The target is a putative quinol monooxygenase from Rhodobacterales.

Target sequence: MADPTVRIEGRLICRDRAQADRIAEFLVEHVRLTRAESACLSFEVTRDPADALVFVVSETFVDAAGFAAHKARMVGTVWAEISEGATRDYVVTGLAPADG

Starting antibody Fv, with heavy (HC) and light (LC) chains each numbered sequentially: VH: QVQLVQSGAEVKKPGSSVKVSCKASGGDFRFDTISWVRQAPGQGLEWMGRILPILDSTNYAQKFQGRVTITADKSTSTAYMELSSLRSEDTAVYYCARHSRYESYRNRGLTYWGQGTLVTVSS VL: DIQMTQSPSSVSASVGDRVTITCRASQGIDNQLAWYQQTPGKAPKLLIYAASYLRSGVPSRFSGSGSGTDFTLTISSLQPEDFATYYCQQNYKRIQTFGPGTKVDIK

Predicted complex (target, then binder):
């Protein structure tokens, strides 16, 4: 009944074209590293063909602890550095439901 | 087969500058952080600074701020470290070191090291 | 910059001895700690990353532990090739720092 799965859906919006191009080039490595996390169930990032600054993001983690571990791994990485200042406009579901 | 090959030994006068090169092969130079580390005779390792080539993003240890400049030429896969206003205590072996994108977690440390470049500062 | 200290500064030991080296950070660095071995005349060699993970090809007699500010490198049974200087390094921040080193000498 209680599904512990954490889901993230949304858009990563880059500051400019140069940032988007660098992200696109590094994305293969970022996806590979994220999918290698034991708690990662799915991880998809696709550049929006209608807007070169936008990446469509869909992620699934087994539980809140797994998602927290993913965020902790991101600190200090090349991914964190090249994506600095981009806007993350997405919805997270499955985290500590506030209403019980 | 990641490999880092540094330029040859140099002898410099106090007050001058030195620029050491570090040519990388293997991996993807653009996304591999390159650090510069020195070691004076009989002394420990001293981290000087780093560069992320794709961004030209640099950070320097406080001790070297203002005297060190680290650059990268992505077209030749070569990093450079320039140290100015040289003093006798700058006599050291200077290493470049990196991790490849295949070991791409920053926390994996400096996996590949150049052979070192002896810089001697004497009058 | 985060300051790193090591203890002891040197140790005299015999082949077969258990050697323990400690490293302390001036602030919390989670598990972002690497250990290096350096023999005279050679570049340093990465042994352990993320406090406790052995780099591929490093003998299992080497182990690392710790988190936060206090870290330990242990050599369970010292071998002749292990007489060297050992350095810890934090890579928690973009500005990295090495410890001062611990020399392991033959007794």
């Amino acid at each position: 009944m209680a599904d512990p799965t954490v889901r993230i859906e949304g858009r990563l919006i880059c500051r400019d074209r140069a940032q988007a191009d660098r992200i696109a080039e590094f994305l293969v490595e970022h996806v590979r590293l994220t999918r290698a996390e034991s708690a990662c169930l799915s991880f998809e990032v696709t550049r929006d063909p209608a807007d070169a600054l936008v990446f469509v993001v869909s992620e699934t983690f087994v539980d809140a602890a797994g998602f927290a571990a993913h965020k902790a791994r991101m600190v200090g990485t090349v991914w964190a550095e090249i994506s600095e200042g981009a806007t993350r406009d997405y919805v997270v579901t499955g985290l500590a439901p506030a209403d019980g | 087969q990641v490999q880092l090959v540094q330029s040859g030994a140099e002898v410099k006068k106090p007050g001058s500058s030195v620029k050491v090169s570090c040519k990388a092969s293997g991996g993807d130079f653009r996304f591999d952080t390159i650090s510069w580390v020195r070691q004076a005779p009989g002394q420990g390792l001293e981290w000087m600074g780093r560069i992320l080539p794709i961004l030209d993003s640099t950070n320097y240890a406080q001790k070297f701020q203002g005297r060190v400049t680290i650059t990268a030429d992505k077209s030749t896969s070569t990093a450079y470290m320039e140290l100015s206003s040289l003093r006798s205590e700058d006599t050291a072996v200077y290493y470049c070191a990196r991790h490849s994108r295949y070991e791409s977690y920053r926390n994996r440390g400096l996996t590949y090291w150049g052979q070192g470049t002896l810089v001697t500062v004497s009058s | 910059d985060i300051q790193m200290t090591q203890s002891p500064s040197s140790v005299s030991a015999s082949v077969g001895d258990r050697v323990t080296i400690t490293c302390r950070a001036s602030q919390g660095i989670d598990n972002q700690l690497a250990w290096y071995q350096q023999t005279p005349g050679k570049a340093p060699k990465l042994l352990i990353y993320a406090a406790s993970y052995l780099r591929s090809g490093v003998p299992s007699r080497f182990s690392g532990s710790g988190s936060g500010t206090d870290f330990t490198l242990t050599i369970s049974s010292l071998q002749p090739e292990d007489f060297a200087t050992y350095y810890c390094q934090q890579n928690y921040k973009r500005i990295q720092t090495f410890g001062p080193g611990t020399k392991v000498d033959i007794k």

Every structure and binding change here is a computational prediction, and none has been confirmed by measurement.

## Variant 1

In the starting design, our first reference, HC R50 forms a salt bridge with target E81. Does HC R50H help, hurt or make no difference?

It is predicted to hurt badly, and the variant has no reliable pose. Histidine is shorter than arginine and mostly uncharged, so it probably cannot keep the bridge.

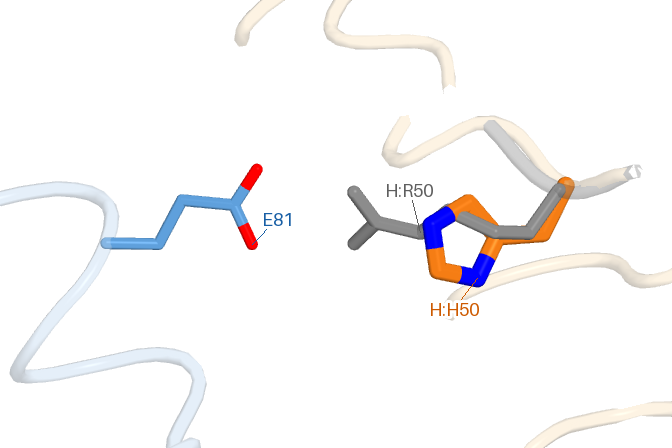
HC R50H near target E81, overlaid on the reference pose, with the old side chain gray, the new one orange and the target blue. Dashes in these pictures mark polar contacts in a single prediction; only those that persist from model to model count as bonds in the text.

## Variant 2

HC I54 rests against target R22, while HC Y102 grazes target E29 and R32, and HC S104 grazes target L33. True or false: HC I54Y, Y102A and S104T together favor binding?

False; predicted binding is far worse, with no dependable pose. Tyrosine may be too bulky at HC 54, but the three effects cannot be separated.

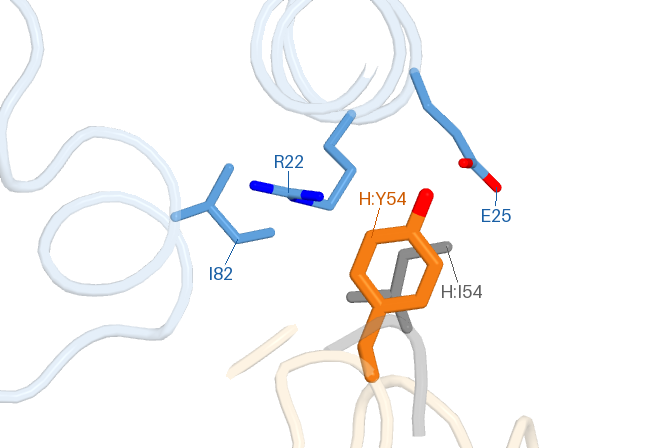
HC I54Y beside target R22, E25 and I82.

## Variant 3

HC L55 lies against target R22, E81 and I82, and HC R106 hydrogen-bonds to the backbone of target G76. LC R94 touches target E81 and pairs with target E84. Would ordering HC L55H, HC R106S and LC R94Y give you a better binder?

No, a much worse one is expected. Its placement is uncertain, though removing two positive charges near an acidic surface is a plausible cost.

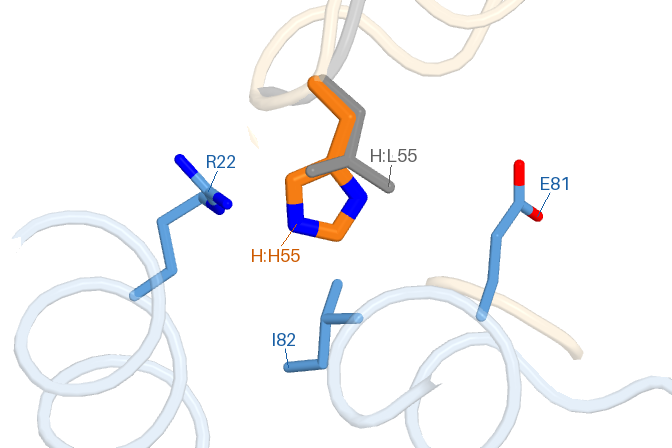
HC L55H overlaid on the reference pose, with target R22, E81 and I82.

## Variant 4

HC I54M alone changes the isoleucine that leans on target R22. How would you rate it?

It hurts predicted binding, though less severely than the earlier variants. No trustworthy pose shows why; perhaps a stiff, branched side chain fits here better than flexible methionine.

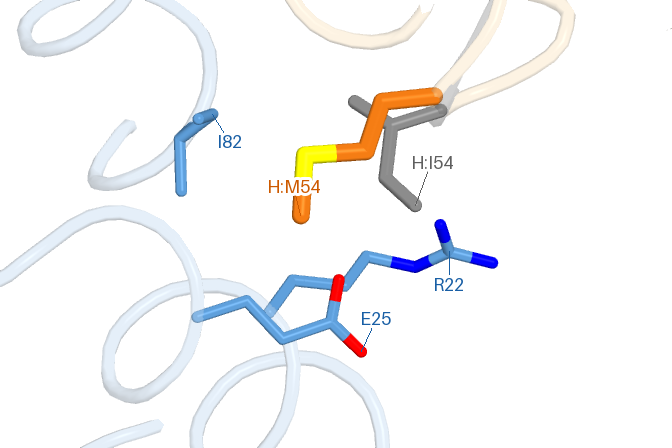
HC I54M with target R22, E25 and I82.

## Variant 5

HC F31 sits against target E25, F26 and V78, and HC S57 hydrogen-bonds to target E81. Is it true that HC F31Q with S57R favors binding?

No, the pair is computed to disfavor it strongly, and the pose is unresolved. Glutamine gives up an aromatic surface, while arginine, despite its suitable charge, may be too long for serine's spot.

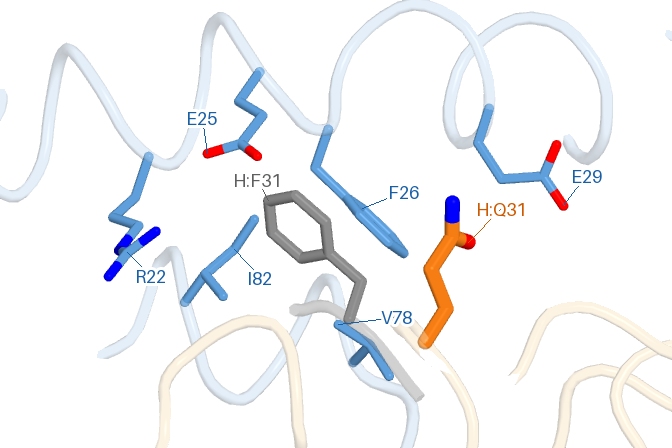
HC F31Q among target R22, E25, F26, E29, V78 and I82.

## Variant 6

HC L52 contacts target V78 and E81, HC R101 brushes target E29, and LC R94 engages target E81 and E84. Would HC L52Q, HC R101N and LC R94Y make a better binder?

No, the prediction is far worse, without a credible pose. Losing either the leucine's nonpolar surface or the LC salt bridge could contribute.

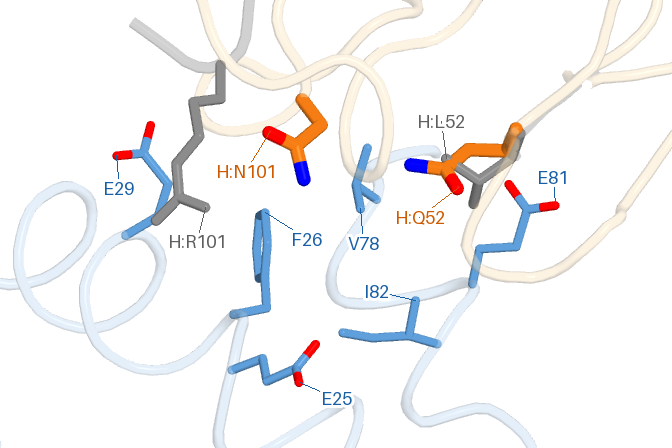
HC R101N and L52Q overlaid on the reference pose, near target E29, V78 and E81.

## Variant 7

HC L52 covers target V78 and E81, and HC L55 covers target R22, E81 and I82. Is HC L52I with L55R helpful, harmful or neutral?

It is very harmful to modelled binding, and the new contacts cannot be assigned. Arginine might repel target R22, or isoleucine's branching might fit poorly at HC 52.

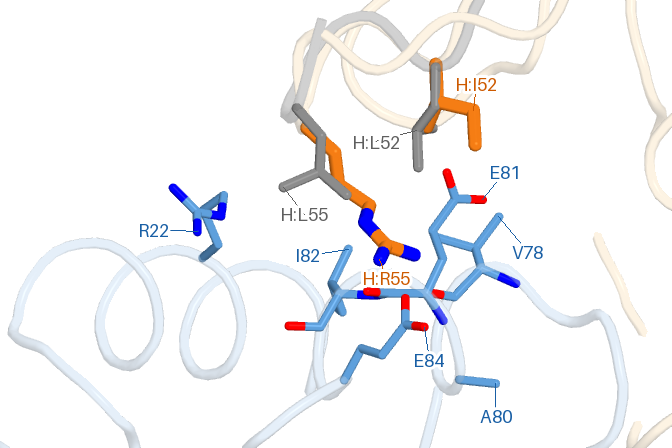
HC L55R and L52I overlaid on the reference pose, near target R22, V78, E81 and I82.

## Variant 8

HC R101 makes only glancing contact with target E29. True or false: reversing its charge with HC R101E favors binding?

True; predicted binding improves greatly, and this variant becomes the reference. HC E101 now lies against target L33, and HC Y105 gains contact with target E37. Charge pairing with target E29 would have suggested the opposite result, so the benefit may come from how the loop settles.

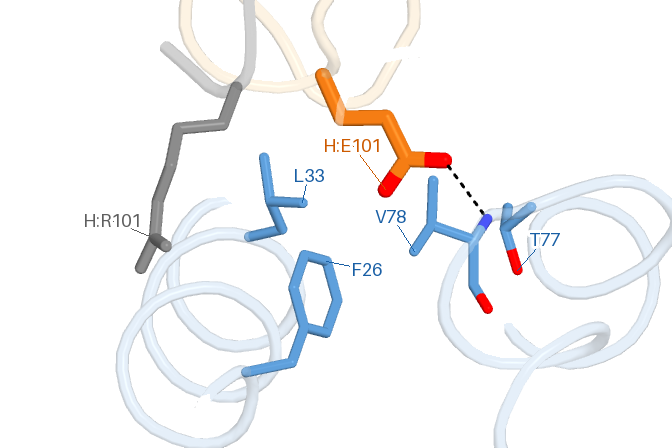
HC R101E with target F26, L33, T77 and V78, the old binder overlaid on the new pose.

## Variant 9

In this reference, HC R108 hydrogen-bonds to the backbone of target R73 and V75. Would ordering HC R108K get you a better binder?

No, a far weaker one is predicted. The lysine holds no stable contact, and HC Y105 loses target L33. Charge alone seems insufficient: arginine's broad tip can donate hydrogen bonds across a span that lysine cannot match.

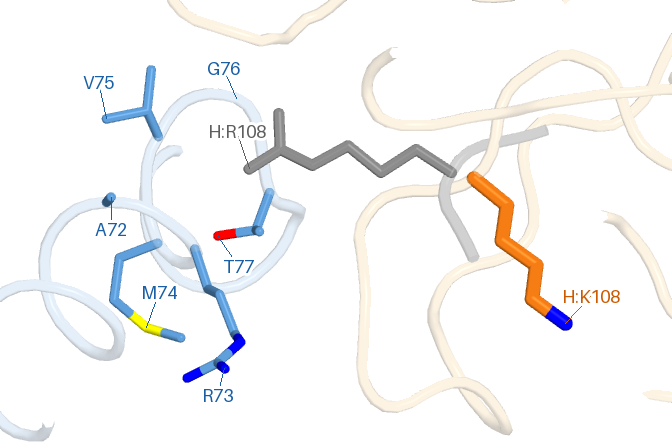
HC R108K beside target A72 through T77.

## Variant 10

HC D32 has no lasting target contact, while HC L55 meets target R22, E81 and I82. Does HC D32Y with L55I help, hurt or change nothing?

It helps predicted binding, and both mutations join the reference. HC I55 keeps the same partners and HC Y32 still has none, but the pose shifts. HC Y102 gains packing with target F26 and L33 and a backbone-to-backbone hydrogen bond with target V78. Meanwhile HC F31 leaves target V78, and HC E101 and Y105 stop packing against target L33.

The new seating of HC Y102 may explain the gain, though neither mutation can be credited alone.

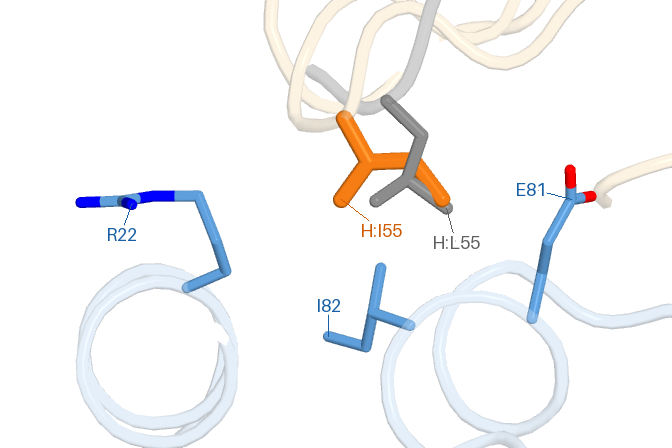
HC L55I with target R22, E81 and I82.

## Variant 11

HC F31 now touches target E25, F26 and E29, HC I55 touches target R22, E81 and I82, and LC R94 bridges to target E81 and E84. True or false: HC F31M, HC I55V and LC R94K favor binding?

False; computed binding falls sharply. HC M31 keeps only target F26, HC V55 loses target E81, and LC K94 pairs only with target E84. Each conservative swap covers less of the target, which a new contact between HC I54 and target I82 apparently cannot offset.

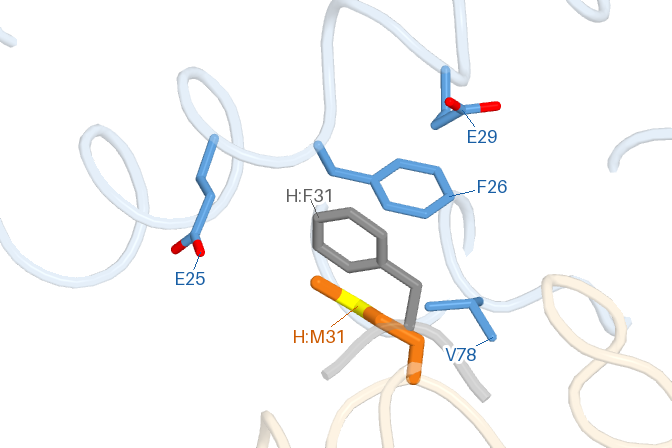
HC F31M with target E25, F26, E29 and V78.

## Variant 12

HC F31 spans target E25, F26 and E29, and HC L52 presses on target V78 and E81. Would HC F31V with L52V improve on the reference?

No, it is expected to bind much more weakly. HC V31 retains only target F26, HC V52 scarcely reaches its partners, and HC I54 trades target R22 for I82. Valine is probably too short at one or both positions.

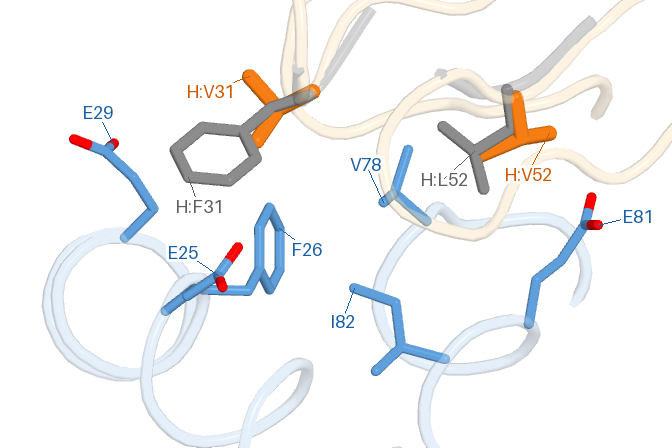
HC F31V and L52V with target E25, F26, E29, V78, E81 and I82.

## Variant 13

HC F31 meets target E25, F26 and E29, and HC E101 skims target L33. HC Y102 nestles among target F26, E29, L33 and V78. How do you rate HC F31Y, E101I and Y102F?

They hurt greatly in the prediction. HC Y31 hydrogen-bonds to target E25 and keeps F26, but HC F102 retains only target L33. HC I101 makes marginal contact, and HC I55 loses target I82. The two aromatic residues may not be interchangeable, although the change at HC 101 could also be responsible.

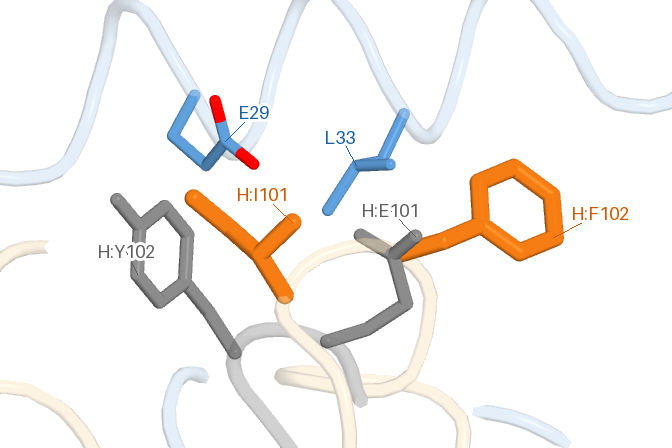
HC Y102F and E101I with target E29 and L33, the old binder overlaid on the new pose.

## Variant 14

HC E103 lightly touches target G76, T77 and V78, while HC S100 and LC Q32 have no persistent contact. Is it true that HC S100D, HC E103L and LC Q32F favor binding?

Yes, modelled binding improves, and all three are carried forward. HC L103 settles against target T77, the other two remain out of steady contact, and HC R106 no longer packs against target G76. Leucine plausibly suits this uncharged loop better than glutamate, but its effect is not isolated.

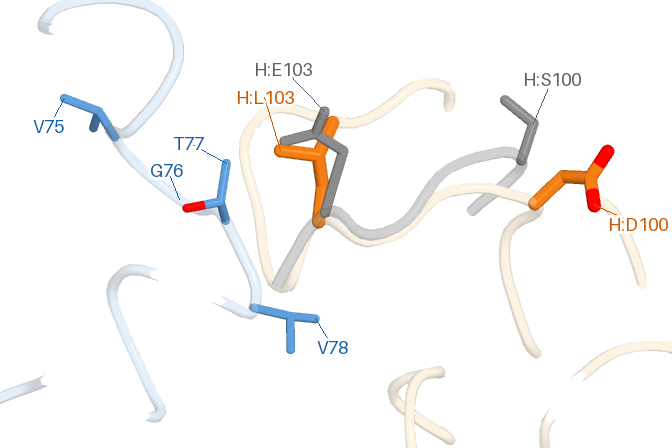
HC E103L and S100D with target V75, G76, T77 and V78.

## Variant 15

HC F31 and Y102 share target F26 and E29, and HC Y102 also reaches target L33 and V78. Would ordering HC F31L with Y102E yield a better binder?

No, the predicted binder is far poorer. The pose moves, HC L31 holds only target F26, and HC E102 finds no stable partner. HC L103 loses target T77, and HC S104 loses hydrogen bonds to target G76 and E81. A charged group likely fits poorly on this largely hydrophobic patch.

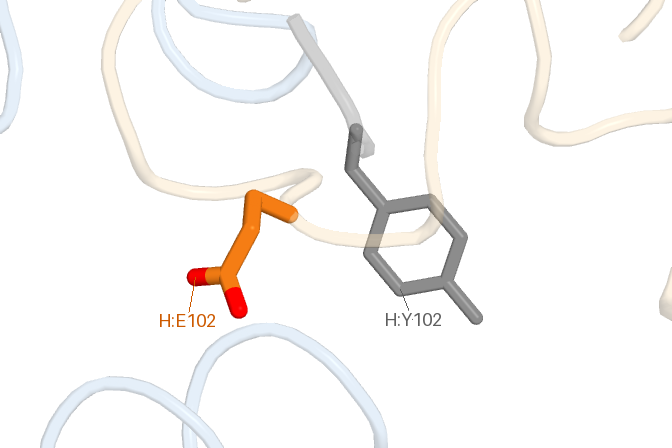
HC Y102E, with the old binder overlaid on the new pose.

## Variant 16

HC F31 and Y102 cover the patch around target F26, while HC Y105 lies on target V75 and G76. Do HC F31L, Y102G and Y105R help, hurt or leave binding unchanged?

They are predicted to hurt severely, and no convincing pose emerges. Removing three rings probably strips away much of the packing, and glycine may also loosen the loop.

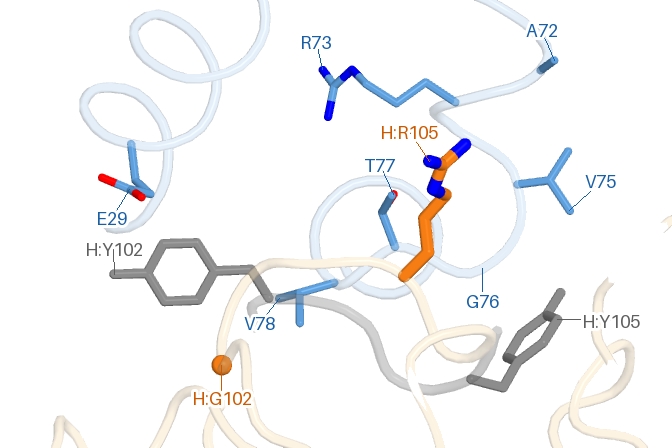
HC Y102G and Y105R near target E29, V75, G76, T77 and V78.

## Variant 17

HC R50 and S57 both bond to target E81, and HC F31 contacts target E25, F26 and E29. True or false: HC F31S, R50H and S57Q favor binding?

False; the computed loss is large. HC S31 and H50 lack steady contacts, HC Q57 only grazes target E81, and HC R30 loses its salt bridge to target E25. Nearby packing rearranges, with HC I54 and I55 reaching target F26, but this seems a poor substitute for the lost anchors.

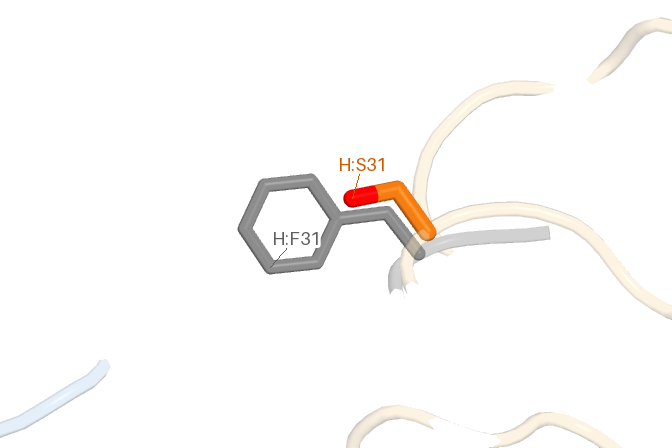
HC F31S, with the old binder overlaid on the new pose.

## Variant 18

HC R50 still forms its salt bridge with target E81. Would HC R50Y give you a better binder?

No, a far worse one is predicted, with no reliable pose. Tyrosine can donate a hydrogen bond, but like histidine it probably cannot replace arginine's charge pairing.

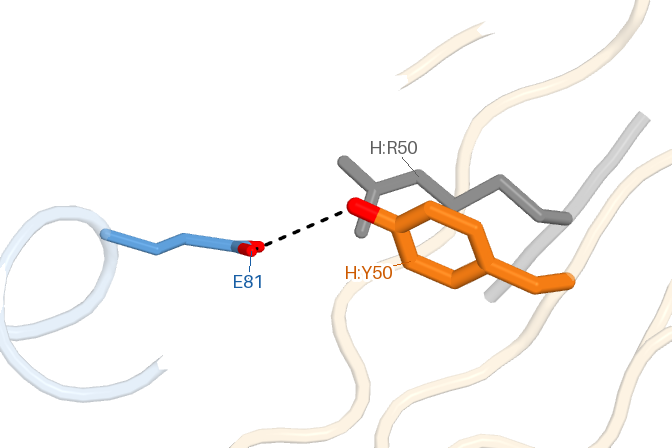
HC R50Y beside target E81.

## What the target wants

The best design is variant 14, predicted to bind far better than the start. It carries HC D32Y, L55I, S100D, R101E and E103L, plus LC Q32F.

Final sequence: VH: QVQLVQSGAEVKKPGSSVKVSCKASGGDFRFYTISWVRQAPGQGLEWMGRILPIIDSTNYAQKFQGRVTITADKSTSTAYMELSSLRSEDTAVYYCARHDEYLSYRNRGLTYWGQGTLVTVSS VL: DIQMTQSPSSVSASVGDRVTITCRASQGIDNFLAWYQQTPGKAPKLLIYAASYLRSGVPSRFSGSGSGTDFTLTISSLQPEDFATYYCQQNYKRIQTFGPGTKVDIK

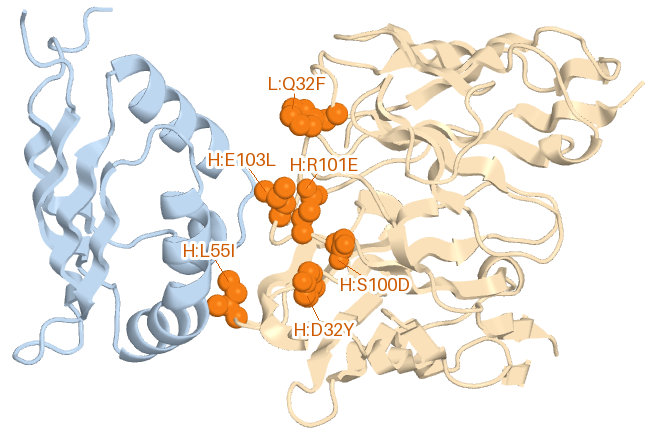
The final complex, with the target pale blue, the binder pale orange and side chains that differ from the start as orange spheres.

The predictions favor arginines facing the target's glutamates: HC R50 at target E81, LC R94 at target E81 and E84, and HC R30 at target E25. The evidence is clearest at HC 50, where histidine and tyrosine each fare badly alone. Small serines at HC 57 and 104 add hydrogen bonds to target E81.

They also favor aromatic rings, HC F31 and Y102, over the helical patch around target F26. Branched aliphatic residues, HC L52, I54 and I55, together cover target R22, V78, E81 and I82. HC L103 through R106 follow the target loop from V75 to T77, and the backbones of HC Y102 and S104 bond to those of target V78 and G76. At HC 101, glutamate is strongly preferred to arginine despite little direct contact in the final design.

The predictions argue against methionine at HC 54 and, in the pose where it is tried, lysine at HC 108. Less certainly, because these mutations come in combinations, they discourage removing the rings at HC 31 and 102, shrinking HC 52 and 55 or making them polar, and replacing LC R94.